Changing a nanobody against a Gemmatimonadota abasic site processing protein

The target is the abasic site processing protein from Gemmatimonadota: MCGRYTLTAPEGALVEAFDVPSLTFDLQPRYNIAPGQPCPVVGEDREGRRIGLLEWGLLPAWKDEPKGPFINARAESVATKASFRDAFRRRRCLIPADGFYEWKTEDGKKRPYWLHPSDEGLLSFAGIWESWSRPGQEPRHGFAILTTDANAEVSQIHDRMPVIVEAGDRDAWLSRTSEAGALQRLTRPAPAGTLRLRPVSARVNRPSEDGPELLEPVADD

The starting binder is a nanobody, numbered sequentially along its chain: DVQLVESGGGLVQAGGSLRLSCAASGFTFEDHLMYWGRQAPGKGREWVSGINYDGSGTAYASSVKGRFTISRDNAKNTLYLQMNNLKPEDTALYYCARLELNPFRGYSKLYWGQGTQVTVSS

Backbone model:
Amino acid sequence: MCGRYTLTAPEGALVEAFDVPSLTFDLQPRYNIAPGQPCPVVGEDREGRRIGLLEWGLLPAWKDEPKGPFINARAESVATKASFRDAFRRRRCLIPADGFYEWKTEDGKKRPYWLHPSDEGLLSFAGIWESWSRPGQEPRHGFAILTTDANAEVSQIHDRMPVIVEAGDRDAWLSRTSEAGALQRLTRPAPAGTLRLRPVSARVNRPSEDGPELLEPVADD
Amino acid sequence: DVQLVESGGGLVQAGGSLRLSCAASGFTFEDHLMYWGRQAPGKGREWVSGINYDGSGTAYASSVKGRFTISRDNAKNTLYLQMNNLKPEDTALYYCARLELNPFRGYSKLYWGQGTQVTVSS
């Protein structure tokens, strides 16, 4: 499952890539984004496209005492599962990233790898979001990243990958008028060659670590 | 214009039942979380029940759980509250509400209807 990612891009890159106005919050490079943290997310409504800060962890709006939030949703079932189907229909989003981590199990040890675009550009993960609110409590706005079967390069280390939405498909993914069949076709694994793998330090295992040294390559033994 | 118009209130004896309705207009009803709230004399507003977009998920305040049932009919743009086994403590002005939360624009708004009076005699 996708449970860690990076967003080191400056504001201007996000504004240009997603065709959004200037951000209303300070953007800092982040090298170890983990569940429960506030993250930049691209959303669209009738008045346009914006980037907001949402918690990584979707809470279904109707639950009284939700257990831990959902950080992922499987693309194969997202349209039909009760926790996700309404958000998939009405509250899709994009999650900007420049890479993500996955761990490979080798000889009983888990080794982290940073997966990043071959063209060194930005990724956008397909996501869904939800707001959870009750009187007397602060609202919680959360998202989940859609996952799919791993493509050729990701399958070397893990059997799942985030759904990556190509730049030319971002409008269709966010549009309220897109049909379910068209959306489902956008959730397939990214083509082979989209990503490259870099072995990195196990320091990334600690969510409190955050700095450019986390991306330094390490020996693969 | 957003309008929420409640109906179905009235005077009822303890143990009785009422069904409230809320007719919604001026917005895409199925795109919104809907709530029932109430305000008893001399008290603040209290959340009673909520329902998700397609009606598949519901939530209730502990004081009404098991006695009240929220539902919606998205084809008719109508929200309902079935109230059974009413108690004098349920006496209040009941109103429906539309919750608008927009994390991308940094606001939340709660639109209330005018309300319908429910009076439960002992």

All structures and binding effects described here are computed, and none has been measured.

What does T58S do in the binder's CDR2, where the threonine only grazes target W62? Predicted affinity stays about the same, and the starting design remains the running best. Serine grazes W62 too, so the missing methyl group probably contributes little.

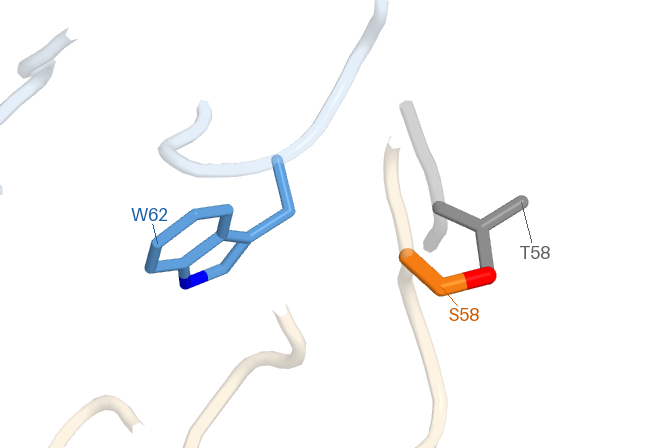
T58S is shown beside target W62, with the old side chain in gray, the new one in orange and the target in blue. These views use one predicted model apiece and draw its polar contacts as dashes; the text goes by what most predictions agree on, which may be fewer bonds.

Binder Y35 in CDR1 lightly touches target S133 and R134, while R105 in CDR3 forms salt bridges with target D45 and E47 and lies against the positive R50. How does Y35I/R105S fare? It comes out level in the prediction and is not kept. S105 has no lasting target contact, but binder I35, L33 and A59 now rest against target W62. These gains may offset the lost salt bridges, or the bridges may be worth little with a like charge so near.

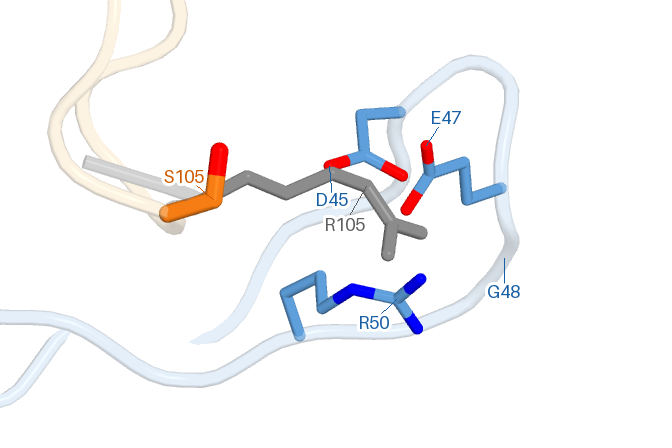
R105S is shown with target D45, E47, G48 and R50.

Does S56T matter, given that this CDR2 serine only brushes target R85? The change is expected to make no real difference, so the running best stands. Threonine is just as loosely engaged with R85, and its extra methyl group apparently finds nothing to fill.

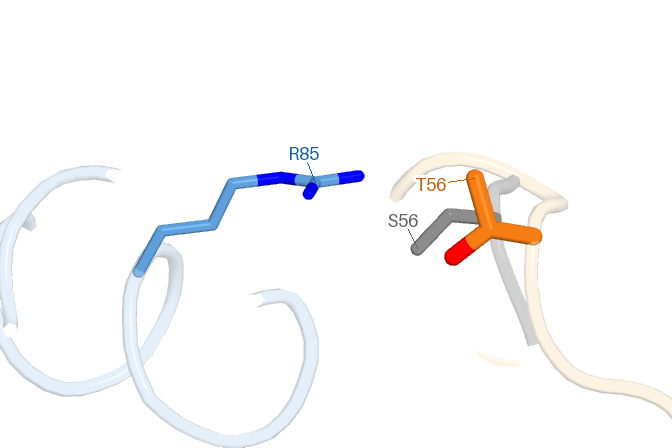
S56T is shown beside target R85.

What if R105Y alone replaces the binder arginine that pairs with target D45 and E47? Predicted affinity falls, and R105 stays. The variant cannot be placed reliably on the target, so its contacts are unknown. Since serine is tolerated here alongside Y35I, the trouble may be the bulky ring more than the lost charge.

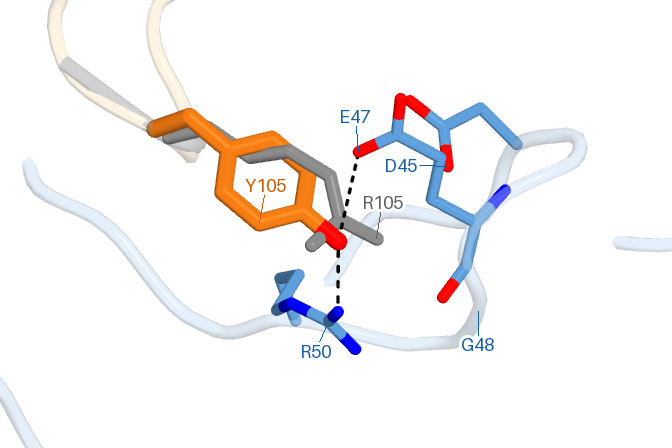
R105Y appears among target D45, E47, G48 and R50.

Binder G57 skims target W62, and F104 in CDR3 nestles among target V41, V42, G43, R50, L54 and W129. What follows from G57D/F104V? The pair is expected to reduce affinity greatly and is dropped. No trustworthy bound arrangement emerges. Valine is probably too small for the largely hydrophobic pocket that holds the ring, although aspartate in place of a flexible glycine could also hurt.

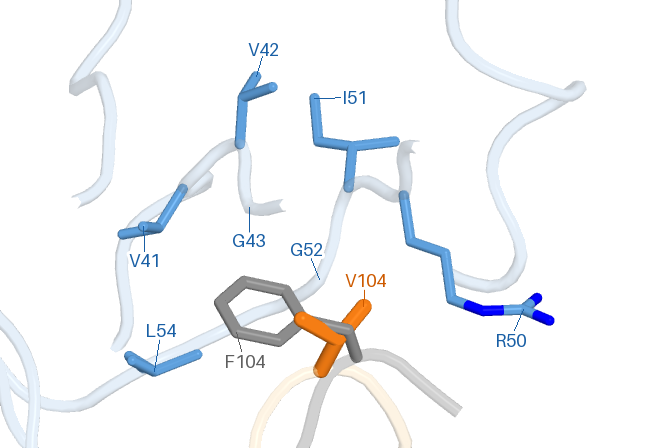
F104V is shown with target V41, V42, G43, R50, I51, G52 and L54.

How does Y53A/S56W/F104N compare, when binder Y53 leans on target D86 and R91, S56 brushes target R85, and F104 occupies the pocket? It comes out far behind in the prediction, leaving the starting design in place. Its position on the target is uncertain. Removing two aromatic rings plausibly costs much packing, but this cannot be separated from the effect of adding tryptophan.

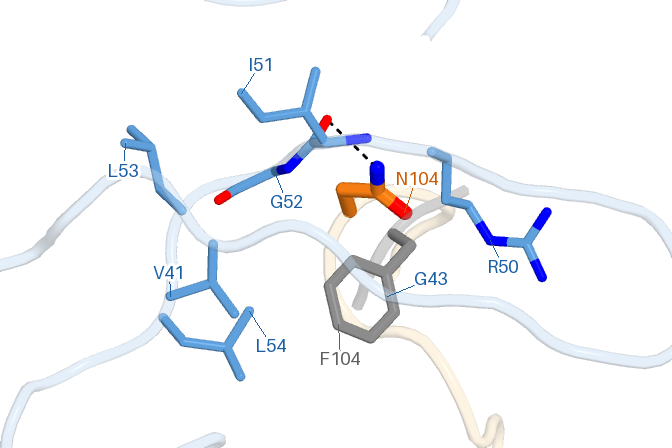
F104N is shown with nearby target residues, including V41, G43, R50 and L54.

Binder L101 in CDR3 rests against target S131 and H141. What happens when L101V shortens it? Predicted affinity rises, and this variant becomes the running best. V101 contacts target W129 and S131, and binder S108 now meets target P139, although binder R105 loses its hydrogen bond to the target E47 backbone. A compact, beta-branched side chain may let the loop settle more comfortably against the target's strands.

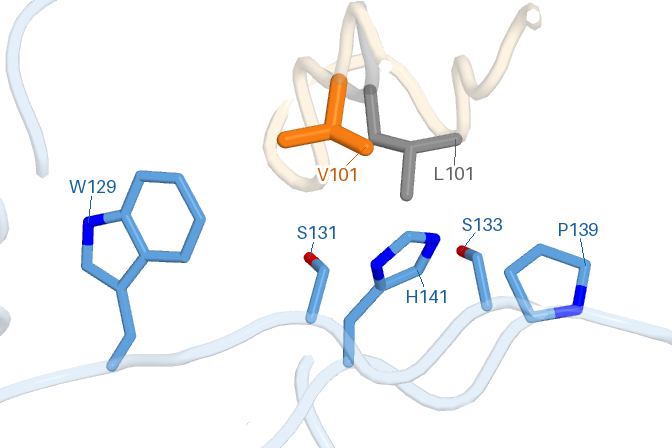
L101V is shown with target W129, S131, S133, P139 and H141.

With V101 in place, what does F104N do alone, replacing the ring that sits against target V41, L54, W129 and their neighbours? Predicted affinity falls sharply, and the change is discarded. There is no dependable structure to inspect, but this variant isolates position 104. A small polar amide is probably a poor substitute for a phenyl ring in such greasy surroundings.

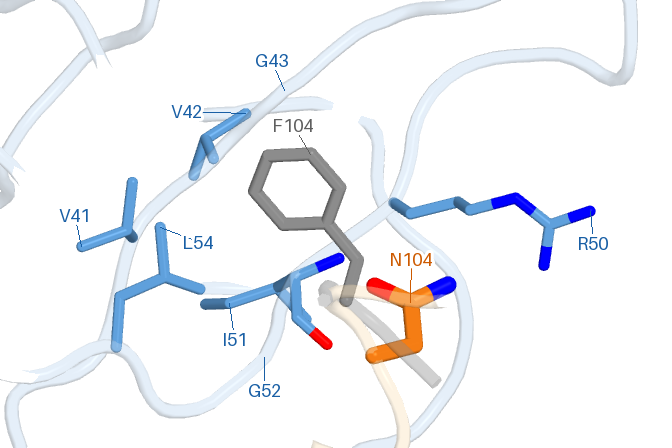
F104N appears among target V41, V42, G43, R50, I51, G52 and L54.

In the running best, binder Y53 lies against target D86, R90 and R91 and hydrogen bonds to R91 and E130, while T58 still grazes target W62. What is the effect of Y53F/T58S? Predicted affinity is essentially unchanged, and the pair is not carried forward. F53 keeps the packing without the hydrogen bonds, and S58 stays marginal. Links from binder N52 to target D86 and from binder K65 to target D64 also go. The tyrosine hydroxyl therefore seems dispensable.

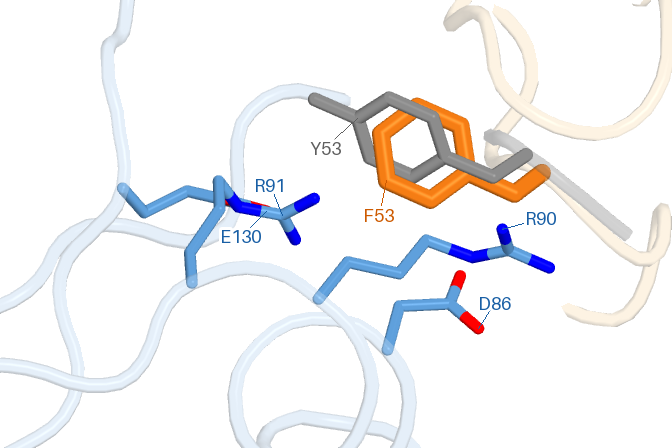
Y53F is shown with target D86, R90, R91 and E130.

What about D31W/F104L/R105Y, which replaces the binder's pocket ring along with the salt bridges from D31 to target R90 and from R105 to target D45 and E47? It is expected to hurt badly and is set aside. The prediction settles on no clear binding mode. Leucine, though hydrophobic, may not match a flat ring's shape, but R105Y is already unfavourable alone and the share of each change is unknown.

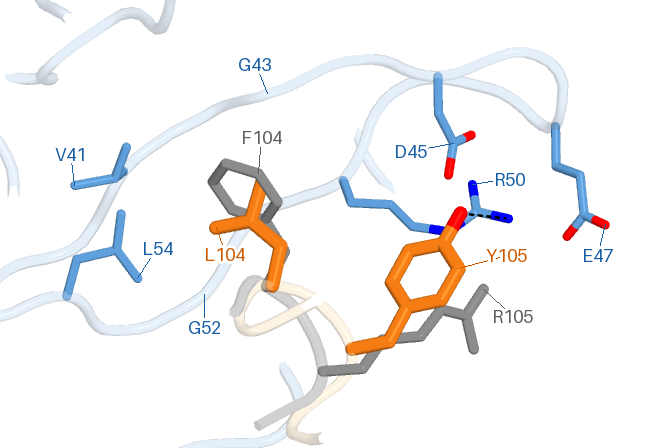
F104L and R105Y are shown with target V41, G43, D45, E47, R50, G52 and L54.

Binder D54 sits near the like charge of target D86, T58 skims target W62, and S108 contacts target P139. Where does D54S/T58K/S108E land? It comes out behind in the prediction, so the running best holds. S54 and K58 make only glancing contacts, and E108 exchanges P139 for a hydrogen bond to target S133. Binder V101 also loses target W129, and binder F104 loses target R50. Disturbed CDR3 packing may outweigh any relief of charge repulsion.

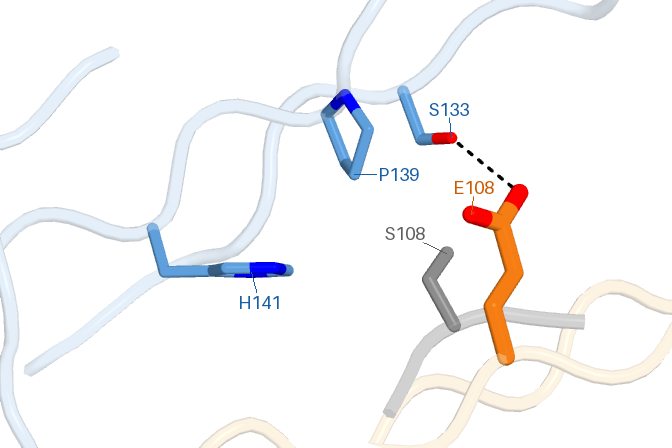
S108E is shown with target S133, P139 and H141.

How does D31L/F104V do, given the salt bridge from binder D31 to target R90 and the place of F104 in the pocket? Predicted affinity falls steeply, and neither change is kept. The modelled complex is too uncertain to yield contacts. The cost of D31L is unknown, but the result fits the other variants lacking F104 and suggests again that the pocket needs the ring.

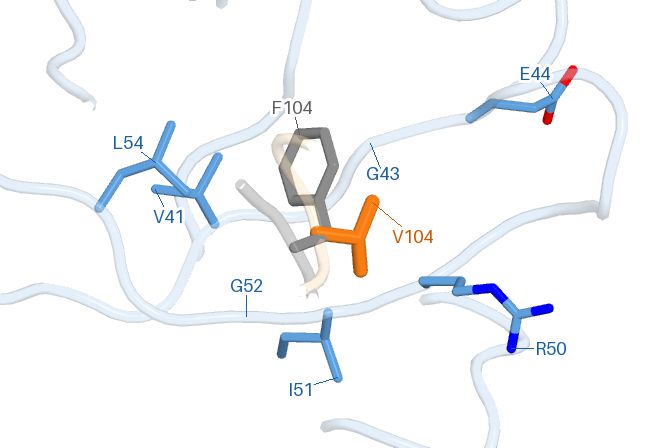
F104V appears with target V41, G43, E44, R50, I51, G52 and L54.

Binder Y53 hydrogen bonds to target R91 and E130, and its neighbour D54 faces the negative target D86. What does Y53F/D54A bring? It is expected to enhance affinity, and both changes join L101V in the running best. The binder shifts, setting F53 against target R91 and S131 and A54 against D86. Binder E30 gains a salt bridge to target R90, while binder N52 and S56 lose hydrogen bonds. Removing the repulsion is a plausible reason, since Y53F/T58S makes little difference. However, D54A is not tested alone, and the variant containing D54S also removes the charge yet does worse, so the credit stays with the pair.

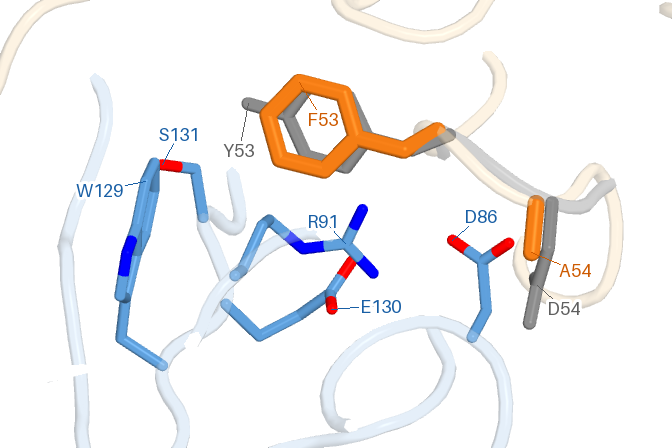
Y53F/D54A is shown with target D86, R91, W129, E130 and S131, with the old binder laid onto the new pose.

What happens when F53V trims the binder side chain now lying against target R91 and S131? The variant comes out far behind in the prediction, and F53 is retained. The binder moves again, with V53 meeting target D86 and R90, and it loses both the E30 salt bridge and the A54 contact. The ring's size and flat face probably help hold CDR2 in a favourable position.

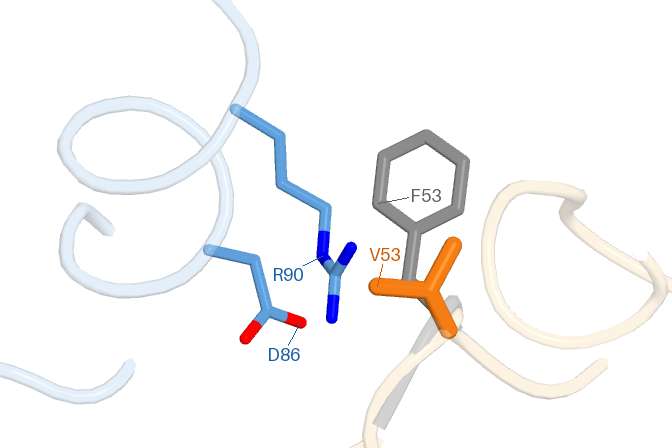
F53V is shown with target D86 and R90, with the old binder superimposed on the new pose.

Binder E30 pairs with target R90, A59 hardly reaches target P135, and S108 now only brushes target E138 and P139. How does E30W/A59M/S108W fare? Predicted affinity rises, and all three changes enter the running best. W30 lies against R90, M59 against target R134 and P135, and W108 against E138 and P139. Binder L33 also gains target S131, and binder Y35 gains target W62. Larger side chains likely cover more of the prolines and the nonpolar stems of the charged residues, though no single change can be credited.

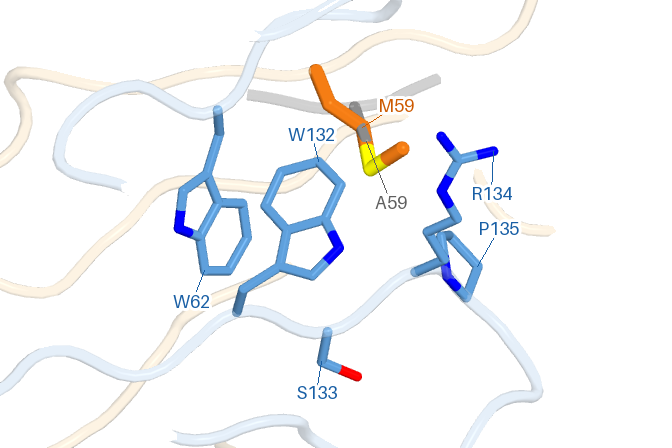
A59M is shown with target W62, W132, S133, R134 and P135.

The best design overall carries E30W/Y53F/D54A/A59M/L101V/S108W and comes out far ahead of the start in the prediction, with a confidently modelled interface: DVQLVESGGGLVQAGGSLRLSCAASGFTFWDHLMYWGRQAPGKGREWVSGINFAGSGTMYASSVKGRFTISRDNAKNTLYLQMNNLKPEDTALYYCARLEVNPFRGYWKLYWGQGTQVTVSS

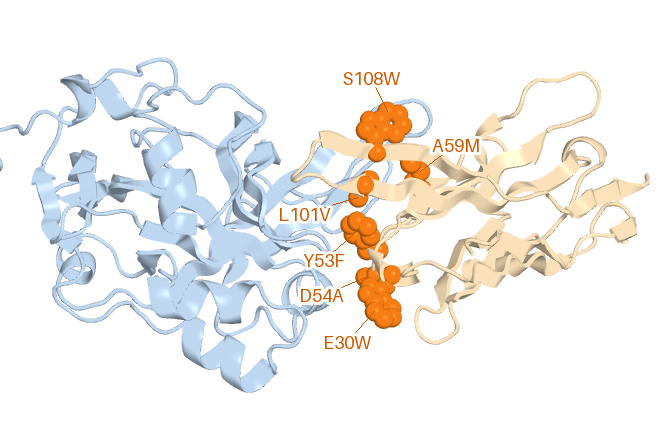
The whole final complex is shown with the target in pale blue, the binder in pale orange and the side chains that differ from the start as orange spheres.

The predictions favor a binder with two aromatic anchors: F104 in the target pocket formed by V41, V42, G43, R50, L54 and W129, and a ring at position 53 against target R91, with no apparent need for a hydroxyl. Around these, they prefer valine to leucine at binder position 101 and, together with F53, a small uncharged alanine at 54 beside target D86. As a group, the large side chains of binder W30, M59 and W108 are expected to help, probably by covering target R90 and the target loop from R134 to P139.

The predictions argue most strongly against replacing F104 or shrinking F53 to valine. They also disfavor tyrosine at binder position 105 and the combination D54S/T58K/S108E. Exchanging serine and threonine at binder positions 56 and 58 does little, and several polar contacts disappear without a net predicted cost, which suggests that well-fitted packing matters more on this surface than preserving every hydrogen bond or salt bridge.